# Substitutions in a minibinder against a Rap1a domain protein

The target is a Rap1a immunity protein domain-containing protein from Pseudomonas.

Target sequence: MKEWIGAVALVGMLVSGNAMAVDGNDLLGWCKSALRTTDGTDRGNPTFGTGYCIATVTSVMDIVYGLGDELPLKYRASPPSGGIPYGQGMRIVVKYLEDNPKNLNHEGTVLTMAALRAAYPCTK

Starting minibinder: ESKIEKVVKRIFKRVKKFAKENVDDDDGREIAVKFFFFLALQNLAQLTGDPRVGKYFLKFMFA

The two are predicted to dock like this:
């Protein structure tokens, strides 16, 4: 394999289940690295963790914004009507993870959703 | 076209853009698109309860 990421991803897909899911410990470190890359502080090539954080946070944001009230109630959030920058979403996730270390052993997607809901709760 | 399908299209476009901007190798770029698109579709399935991850993956990767 020219890239180690390809080999790991293929094995994970073949075994099925949540092989590509990570917990909040991984997500926190990877999203901090992603923000440094996005802010221009780290100008090196993006790492696997940078890509993972961006893919996770942006996909959850797109789902929340695009589906709205079609989501189950526990997965709804009420961000500003124009949306928010993806970098802001990543900062929200990092802040939530730093403030809630007792939750870090939960799945990254669940924690990303929890972070968005904490920042933009639906009052009704 | 459903709202879910519109979201899948948006995700696919963003994943392709990310890979194009950050991965110079053609083979590596294709692997990155497949991996991160599949990851995003797993998130979609988890949050919606819609089991059609494989359908969307095949539709966009091999259509």
């Amino acid at each position: 394999m020219k890239e180690w990421i390809g080999a790991v991803a293929l094995v994970g897909m073949l075994v099925s289940g949540n092989a590509m899911a990570v917990d909040g410990n991984d997500l926190l470190g990877w999203c901090k690295s992603a923000l440094r890359t996005t802010d221009g502080t780290d100008r090196g090539n993006p790492t696997f963790g940078t890509g993972y954080c961006i893919a996770t946070v942006t996909s959850v944001m797109d789902i929340v914004y695009g589906l709205g009230d079609e989501l189950p109630l526990k997965y709804r959030a009420s961000p500003p009507s124009g949306g928010i920058p993806y970098g802001q979403g990543m900062r929200i996730v990092v802040k939530y993870l730093e403030d809630n270390p007792k939750n870090l052993n939960h799945e990254g997607t669940v924690l990303t959703m929890a972070a968005l809901r904490a920042a933009y709760p639906c009052t009704k | 076209e459903s709202k879910i399908e519109k979201v899948v299209k948006r995700i696919f476009k963003r994943v392709k853009k990310f890979a194009k901007e950050n991965v110079d190798d053609d083979d590596g770029r294709e692997i990155a698109v497949k991996f991160f698109f599949f990851l995003a579709l797993q998130n979609l399935a988890q949050l919606t309860g819609d089991p059609r991850v494989g359908k969307y993956f095949l539709k966009f990767m091999f259509a």

Every structure and effect described here comes from a computed prediction of the interface, not from measurement.

## The helices and their connecting loop

Round 1 makes E30→R/F36→M in binder helix 2. E30 has no lasting target contact, while F36 lies against target G51 and A55. The variant is predicted to bind more tightly. M36 keeps both partners and adds target I54, and the binder's loop reaches target N45 and P46. Flexible methionine may fit this surface better, although its effect cannot be separated from that of R30. Both substitutions enter the parent sequence, the best design so far, which each round starts from and is compared with.

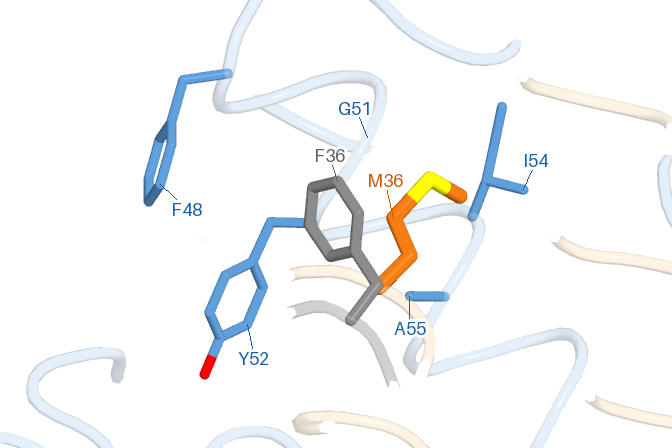
F36→M near target G51, I54 and A55, with the old side chain gray, the new one orange and target residues blue. In every panel, a dashed line is a polar contact in that particular model; the text follows the consensus of the predictions, so the two can differ.

Round 2 tests N22→L/N43→M. N22 in helix 1 touches target P46, and N43 in helix 2 hydrogen-bonds to target S59 and T109. The pair is predicted to destabilize the complex greatly. L22 still meets P46, but M43 rests on target T56 and T109 without either hydrogen bond, and the binder shifts. Losing those bonds is a likely cause, and the parent sequence stands.

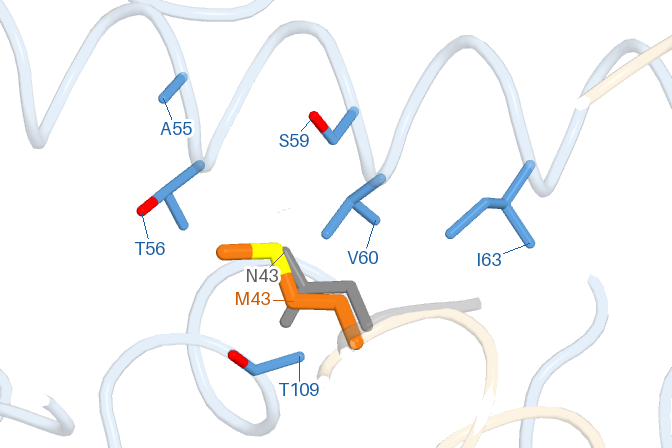
N43→M beside target T56, S59 and T109.

Round 3 combines F18→V/D24→K/F38→W. F18 in helix 1 contacts target P46 and I54, loop residue D24 makes a backbone hydrogen bond to target N45, and F38 in helix 2 has no regular partner. This design is expected to be a stronger binder. V18 sits against target I54 and Y86, K24 and W38 make no lasting contact, and binder F35 gains target G51. The smaller valine may let the helices settle differently. All three substitutions are carried forward.

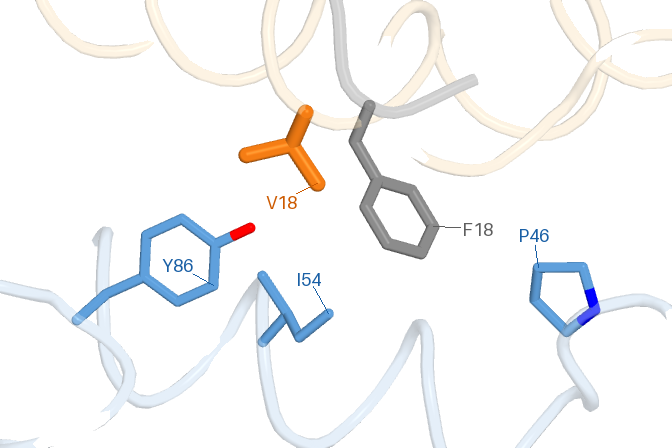
F18→V among target P46, I54 and Y86.

## The central hydrophobic face

Round 4 shortens helix 2 side chains with L39→A/L47→V. L39 covers target Y52 and A55, while L47 meets target V60, I63 and Y75. The result is predicted to bind much more weakly. In a shifted pose, A39 retains only Y52, and V47 touches target Y75 and M113. The shorter groups probably leave nonpolar surface poorly covered.

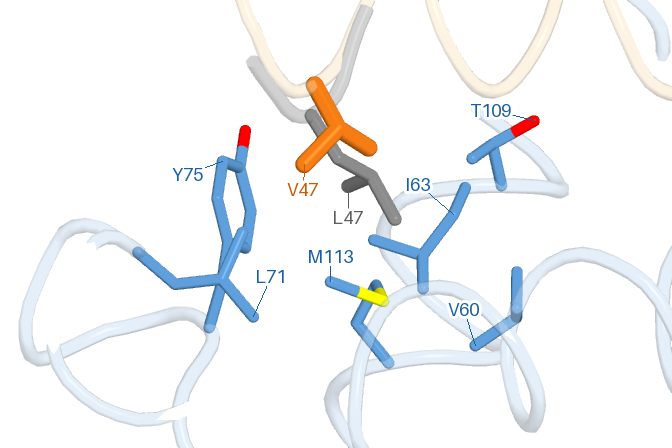
L47→V with target V60, I63, Y75 and M113.

Round 5 places I11→K/V18→R in helix 1, where I11 leans on target D62 and V18 on target I54 and Y86. A much weaker binder is expected. K11 forms a salt bridge with D62 and a hydrogen bond to target T58, but R18 only grazes Y86, and binder K3 loses its salt bridge to target E70. The new bonds may not repay the cost of stripping water from charged groups.

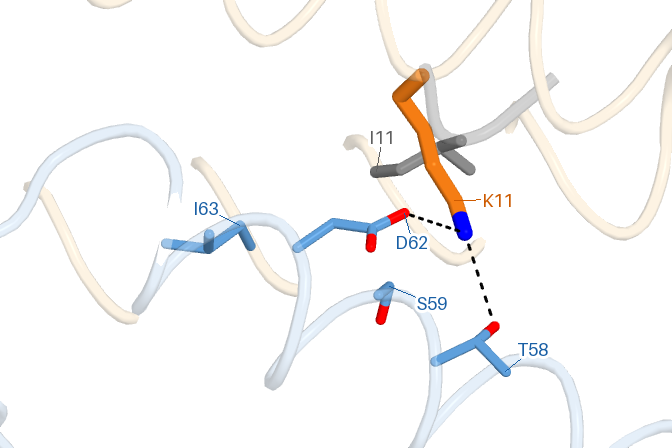
I11→K near target T58, S59 and D62.

Round 6 introduces A40→I/L44→M in helix 2. A40 lightly brushes target S59 and I63, and L44 rests on I63. These substitutions are predicted to destabilize the complex severely. The binder cannot be placed reliably, so no new contacts are available to explain the result.

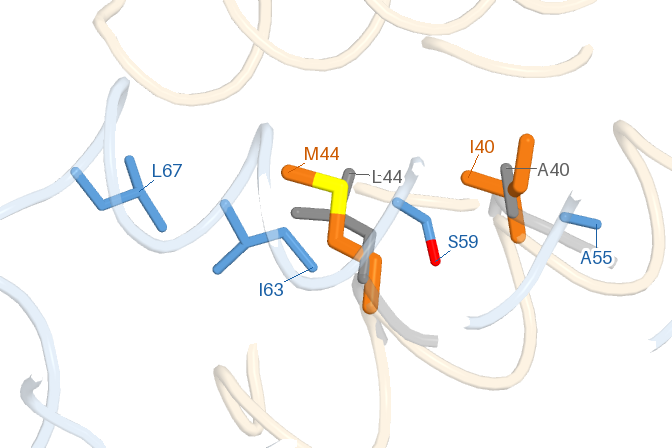
A40→I/L44→M with target A55, S59, I63 and L67.

Round 7 makes R10→N/L39→N/L47→W. R10 in helix 1 touches target D62; L39 meets target Y52 and A55, and L47 target V60, I63 and Y75. The variant is predicted to bind far more weakly. The binder moves, with N10 scarcely reaching D62 and N39 trading its packing for a hydrogen bond to Y52. W47 gains target T109 and M113 but loses V60. A polar amide and a bulky ring may both be poor substitutes for leucine here.

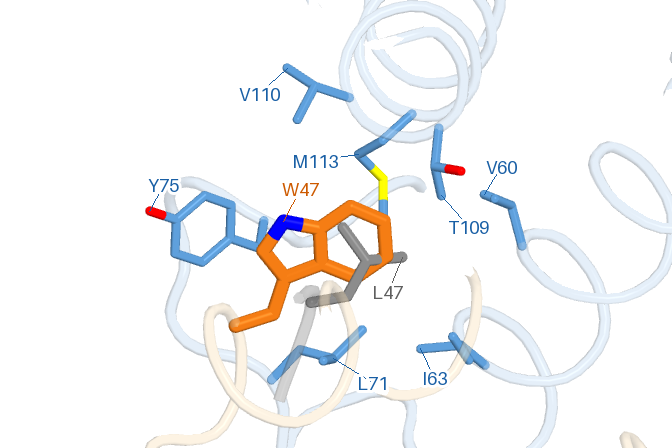
L47→W among target V60, I63, Y75, T109 and M113.

Round 8 tests V7→A/F35→V. V7 in helix 1 nestles against target I63, G66 and L67, and F35 in helix 2 against target F48, G51 and Y52. This is expected to be a far weaker binder. A7 keeps only L67, and V35 loses steady contact altogether. Because glycine has no side chain, the target surface at G51 and G66 probably needs binder groups large enough to fill it.

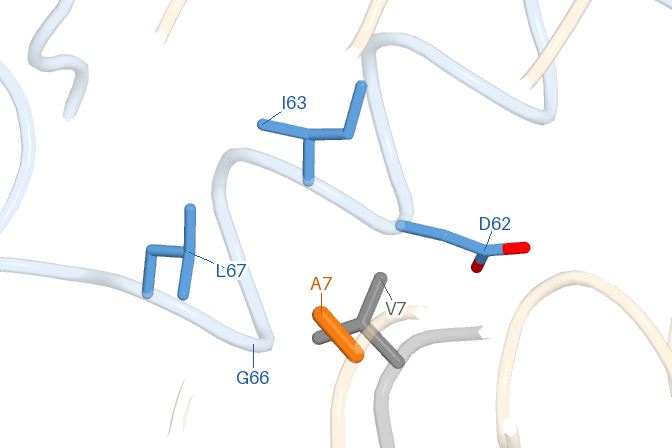
V7→A beside target I63, G66 and L67.

In round 9, A40→I/L44→V replaces the alanine near target S59 and I63 and the leucine on I63. The design is predicted to bind much more weakly. I40 meets target A55 and V44 keeps I63, but the pose changes and binder F35 leaves target F48 and G51. Isoleucine at 40, shared with round 6, may crowd the interface, although both rounds also replace L44.

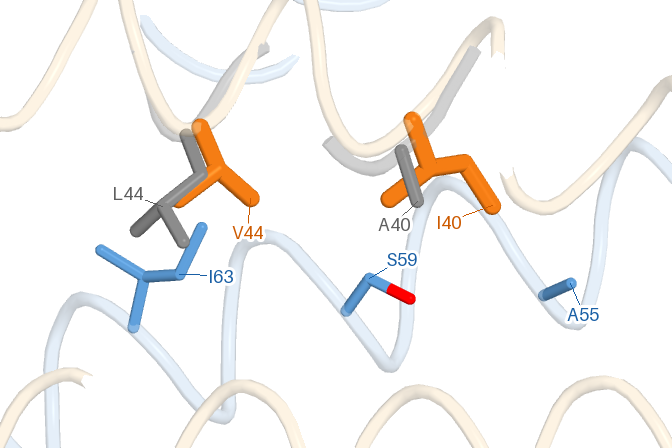
A40→I/L44→V near target A55, S59 and I63, with the old binder laid onto the new pose.

Round 10 combines I11→L/R14→M/L39→F. In helix 1, I11 touches target D62, while R14 forms a salt bridge with it and contacts target T58. L39 lies on target Y52 and A55. The combination is predicted to destabilize the complex. L11 adds target S59, M14 moves to target Y86, and F39 exchanges A55 for target M20 and F48. The missing salt bridge may outweigh the added packing.

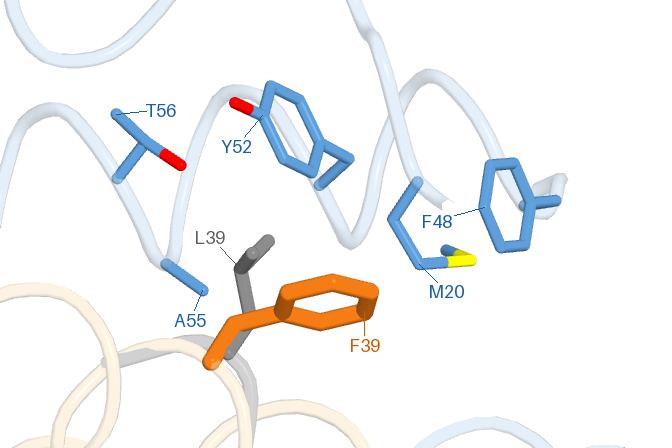
L39→F with target M20, F48, Y52 and A55.

Round 11 makes I4→T/N22→D/L39→M. In helix 1, I4 skims target L67, and N22 skims target T37, P46 and Y86; L39 covers target Y52 and A55. A weaker binder is expected. T4 and D22 remain marginal, while M39 keeps only Y52. Loss of the A55 contact is one possible reason.

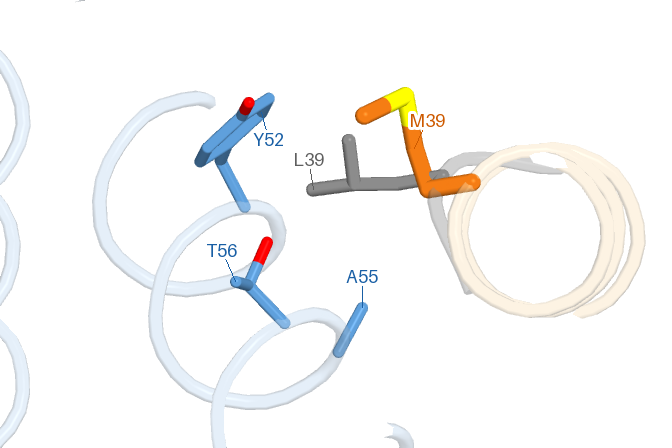
L39→M beside target Y52, A55 and T56.

## The polar contacts and their neighbors

Round 12 brings Q42→V/Q46→M to helix 2. Q42 has no consistent partner, whereas Q46 hydrogen-bonds to target E107 and touches target T109. The variant is predicted to bind far more weakly. V42 stays clear of the target, and M46 touches both residues without the hydrogen bond. That loss probably contributes, along with reduced packing at target G51 and A55.

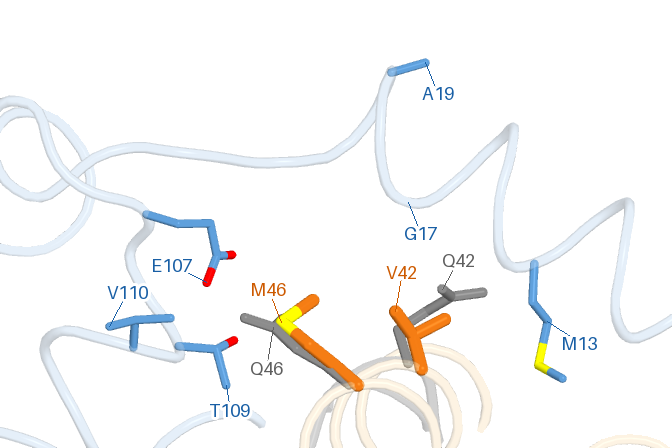
Q42→V/Q46→M with target E107, T109 and V110.

Round 13 pairs L39→M/N43→S, altering the leucine on target Y52 and A55 and the asparagine bonded to target S59 and T109. Together they are predicted to destabilize the complex greatly. M39 again loses A55, and S43 bonds only to T109. Since M39 accompanies a smaller setback in round 11, serine's failure to reach S59 probably matters, in agreement with round 2.

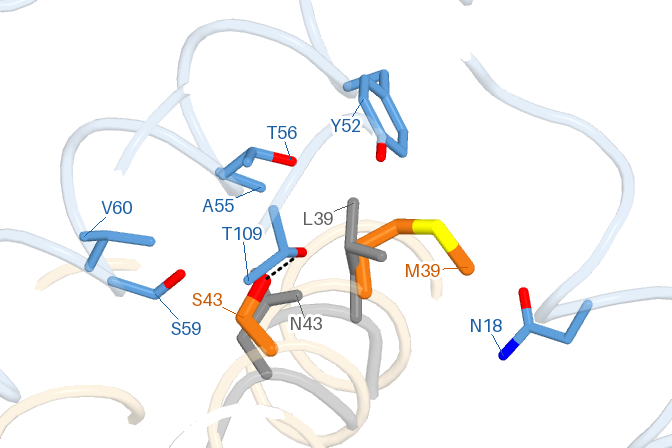
L39→M/N43→S near target Y52, A55, S59 and T109.

Round 14 tests K3→R/R10→E/L47→P. K3 in helix 1 pairs with target E70, R10 touches target D62, and L47 covers target V60, I63 and Y75. The design is expected to be a much weaker binder. R3 forms salt bridges with target D69 and E70, but E10 puts a like charge near D62. P47 abandons V60 and I63, and neighboring Q46 loses its bond to target E107. Proline probably distorts helix 2, which could mask any benefit from R3.

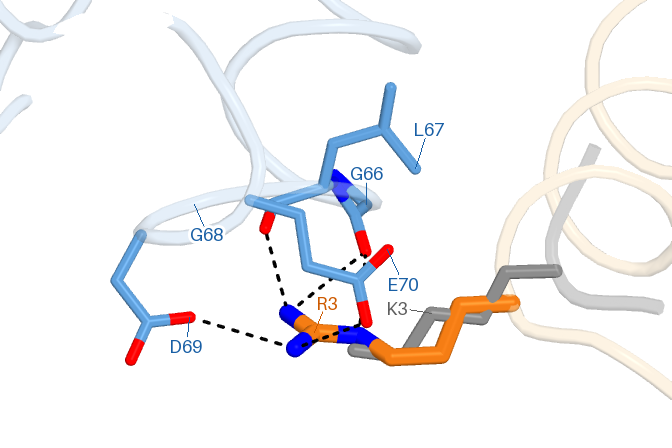
K3→R beside target G66, L67, D69 and E70.

Round 15 makes R14→M/M36→I/Q46→R. R14 has its salt bridge to target D62, M36 lies on target G51 and A55, and Q46 bonds to target E107. This variant is predicted to bind much more weakly. R46 gains a salt bridge to E107, but M14 cannot pair with D62, I36 loses G51, and the binder shifts. The new charge pair apparently does not compensate.

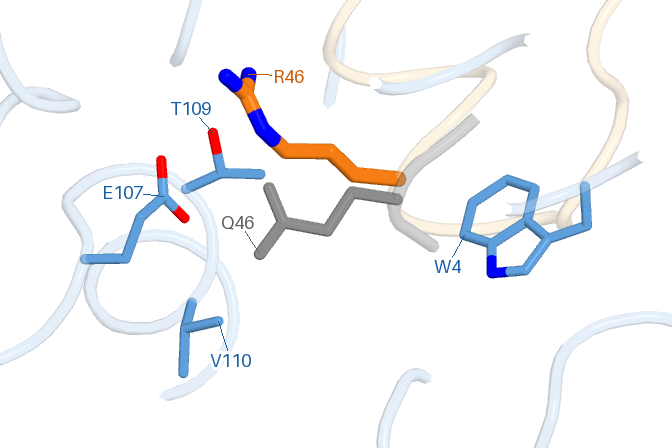
Q46→R with target E107, T109 and V110.

Round 16 introduces I11→S/L44→I/Q46→R, at positions that contact target D62, I63 and E107, respectively. The set is predicted to destabilize the complex substantially. S11 hardly reaches the target, I44 retains I63, and R46 hydrogen-bonds to target T109 instead of E107. Lost packing at 11 may contribute, and arginine's differing contacts in rounds 15 and 16 suggest that it is an unreliable partner for E107.

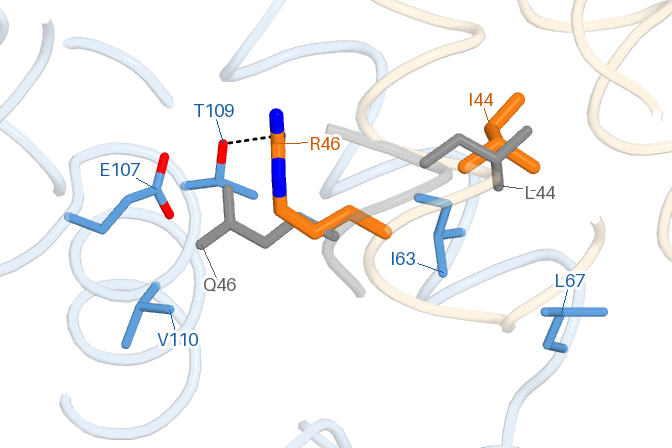
L44→I/Q46→R near target I63, E107 and T109.

## The start and middle of helix 2

Round 17 combines M36→F/L39→F/M61→L. M36 touches target G51 and A55, L39 touches target Y52 and A55, and binder M61 in helix 3 has no lasting contact. The result is expected to be a weaker binder. F36 adds target W4 and V8, F39 adds target T56, and L61 stays clear. However, the pose moves and binder F35 loses G51 and Y52, suggesting that the added rings displace their neighbor.

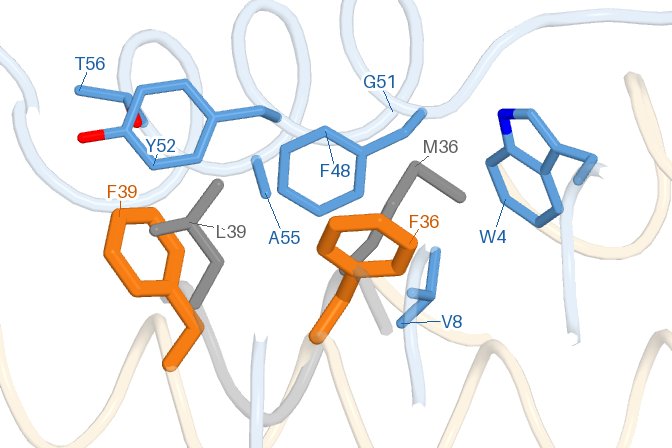
M36→F/L39→F among target W4, V8, G51, Y52, A55 and T56.

Round 18 tests I31→E/L39→V/F62→N. L39 rests on target Y52 and A55, while neither I31 in helix 2 nor F62 in helix 3 has a regular target partner. The design is predicted to bind more tightly. V39 preserves both contacts, E31 brushes target V8, N62 stays off the interface, and binder L47 gains target T109. Compact valine may seat the helix better, although the contacts do not show which substitution is responsible. All three join the parent sequence.

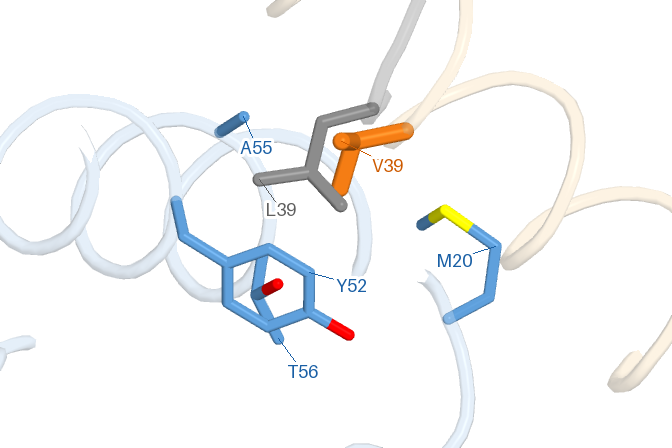
L39→V beside target Y52, A55 and T56.

Round 19 makes A32→W/W38→G in helix 2. A32 touches target W4, and W38 has no persistent target contact. The variant is predicted to bind about as tightly as the parent sequence, which is retained. W32 extends to target P46, T47 and G51, while G38 has no steady partner. The extra packing may add little, or glycine's poor helix propensity may offset it.

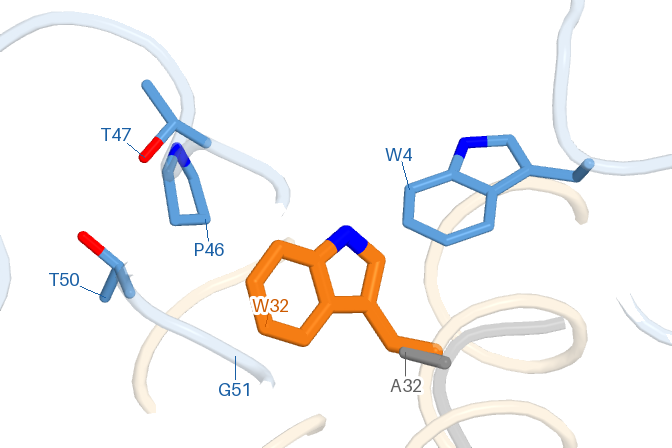
A32→W with target W4, P46, T47 and G51.

## The whole interface

The best design comes from round 18 and is predicted to bind far more tightly than the starting minibinder. It carries F18→V/D24→K/E30→R/I31→E/F36→M/F38→W/L39→V/F62→N.

Final sequence: ESKIEKVVKRIFKRVKKVAKENVKDDDGRREAVKFMFWVALQNLAQLTGDPRVGKYFLKFMNA

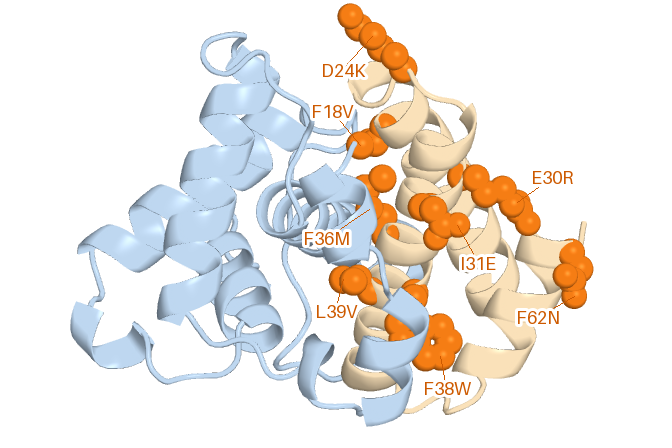
The final complex, with the target pale blue, the binder pale orange and side chains that differ from the start as orange spheres.

Because every round changes several residues, preferences at single positions are inferences. The predictions favor a nonpolar binder face of mostly moderate size: V7, L44 and L47 around target I63, V18 against target I54 and Y86, and I11 alongside target D62. Near target G51, Y52 and A55, they favor an aromatic ring at binder position 35, flexible methionine at 36 and compact valine at 39.

The favored polar contacts are salt bridges from binder K3 and R14 to target E70 and D62, and amide hydrogen bonds from binder N43 to target S59 and T109 and from binder Q46 to target E107. The predictions argue against replacing binder R14, N43 or Q46 with methionine, trimming positions 7, 35 or 47, or placing charges at 11 and 18. They also disfavor added bulk at 39 or 40 and tryptophan or proline at 47, even when those side chains make new contacts.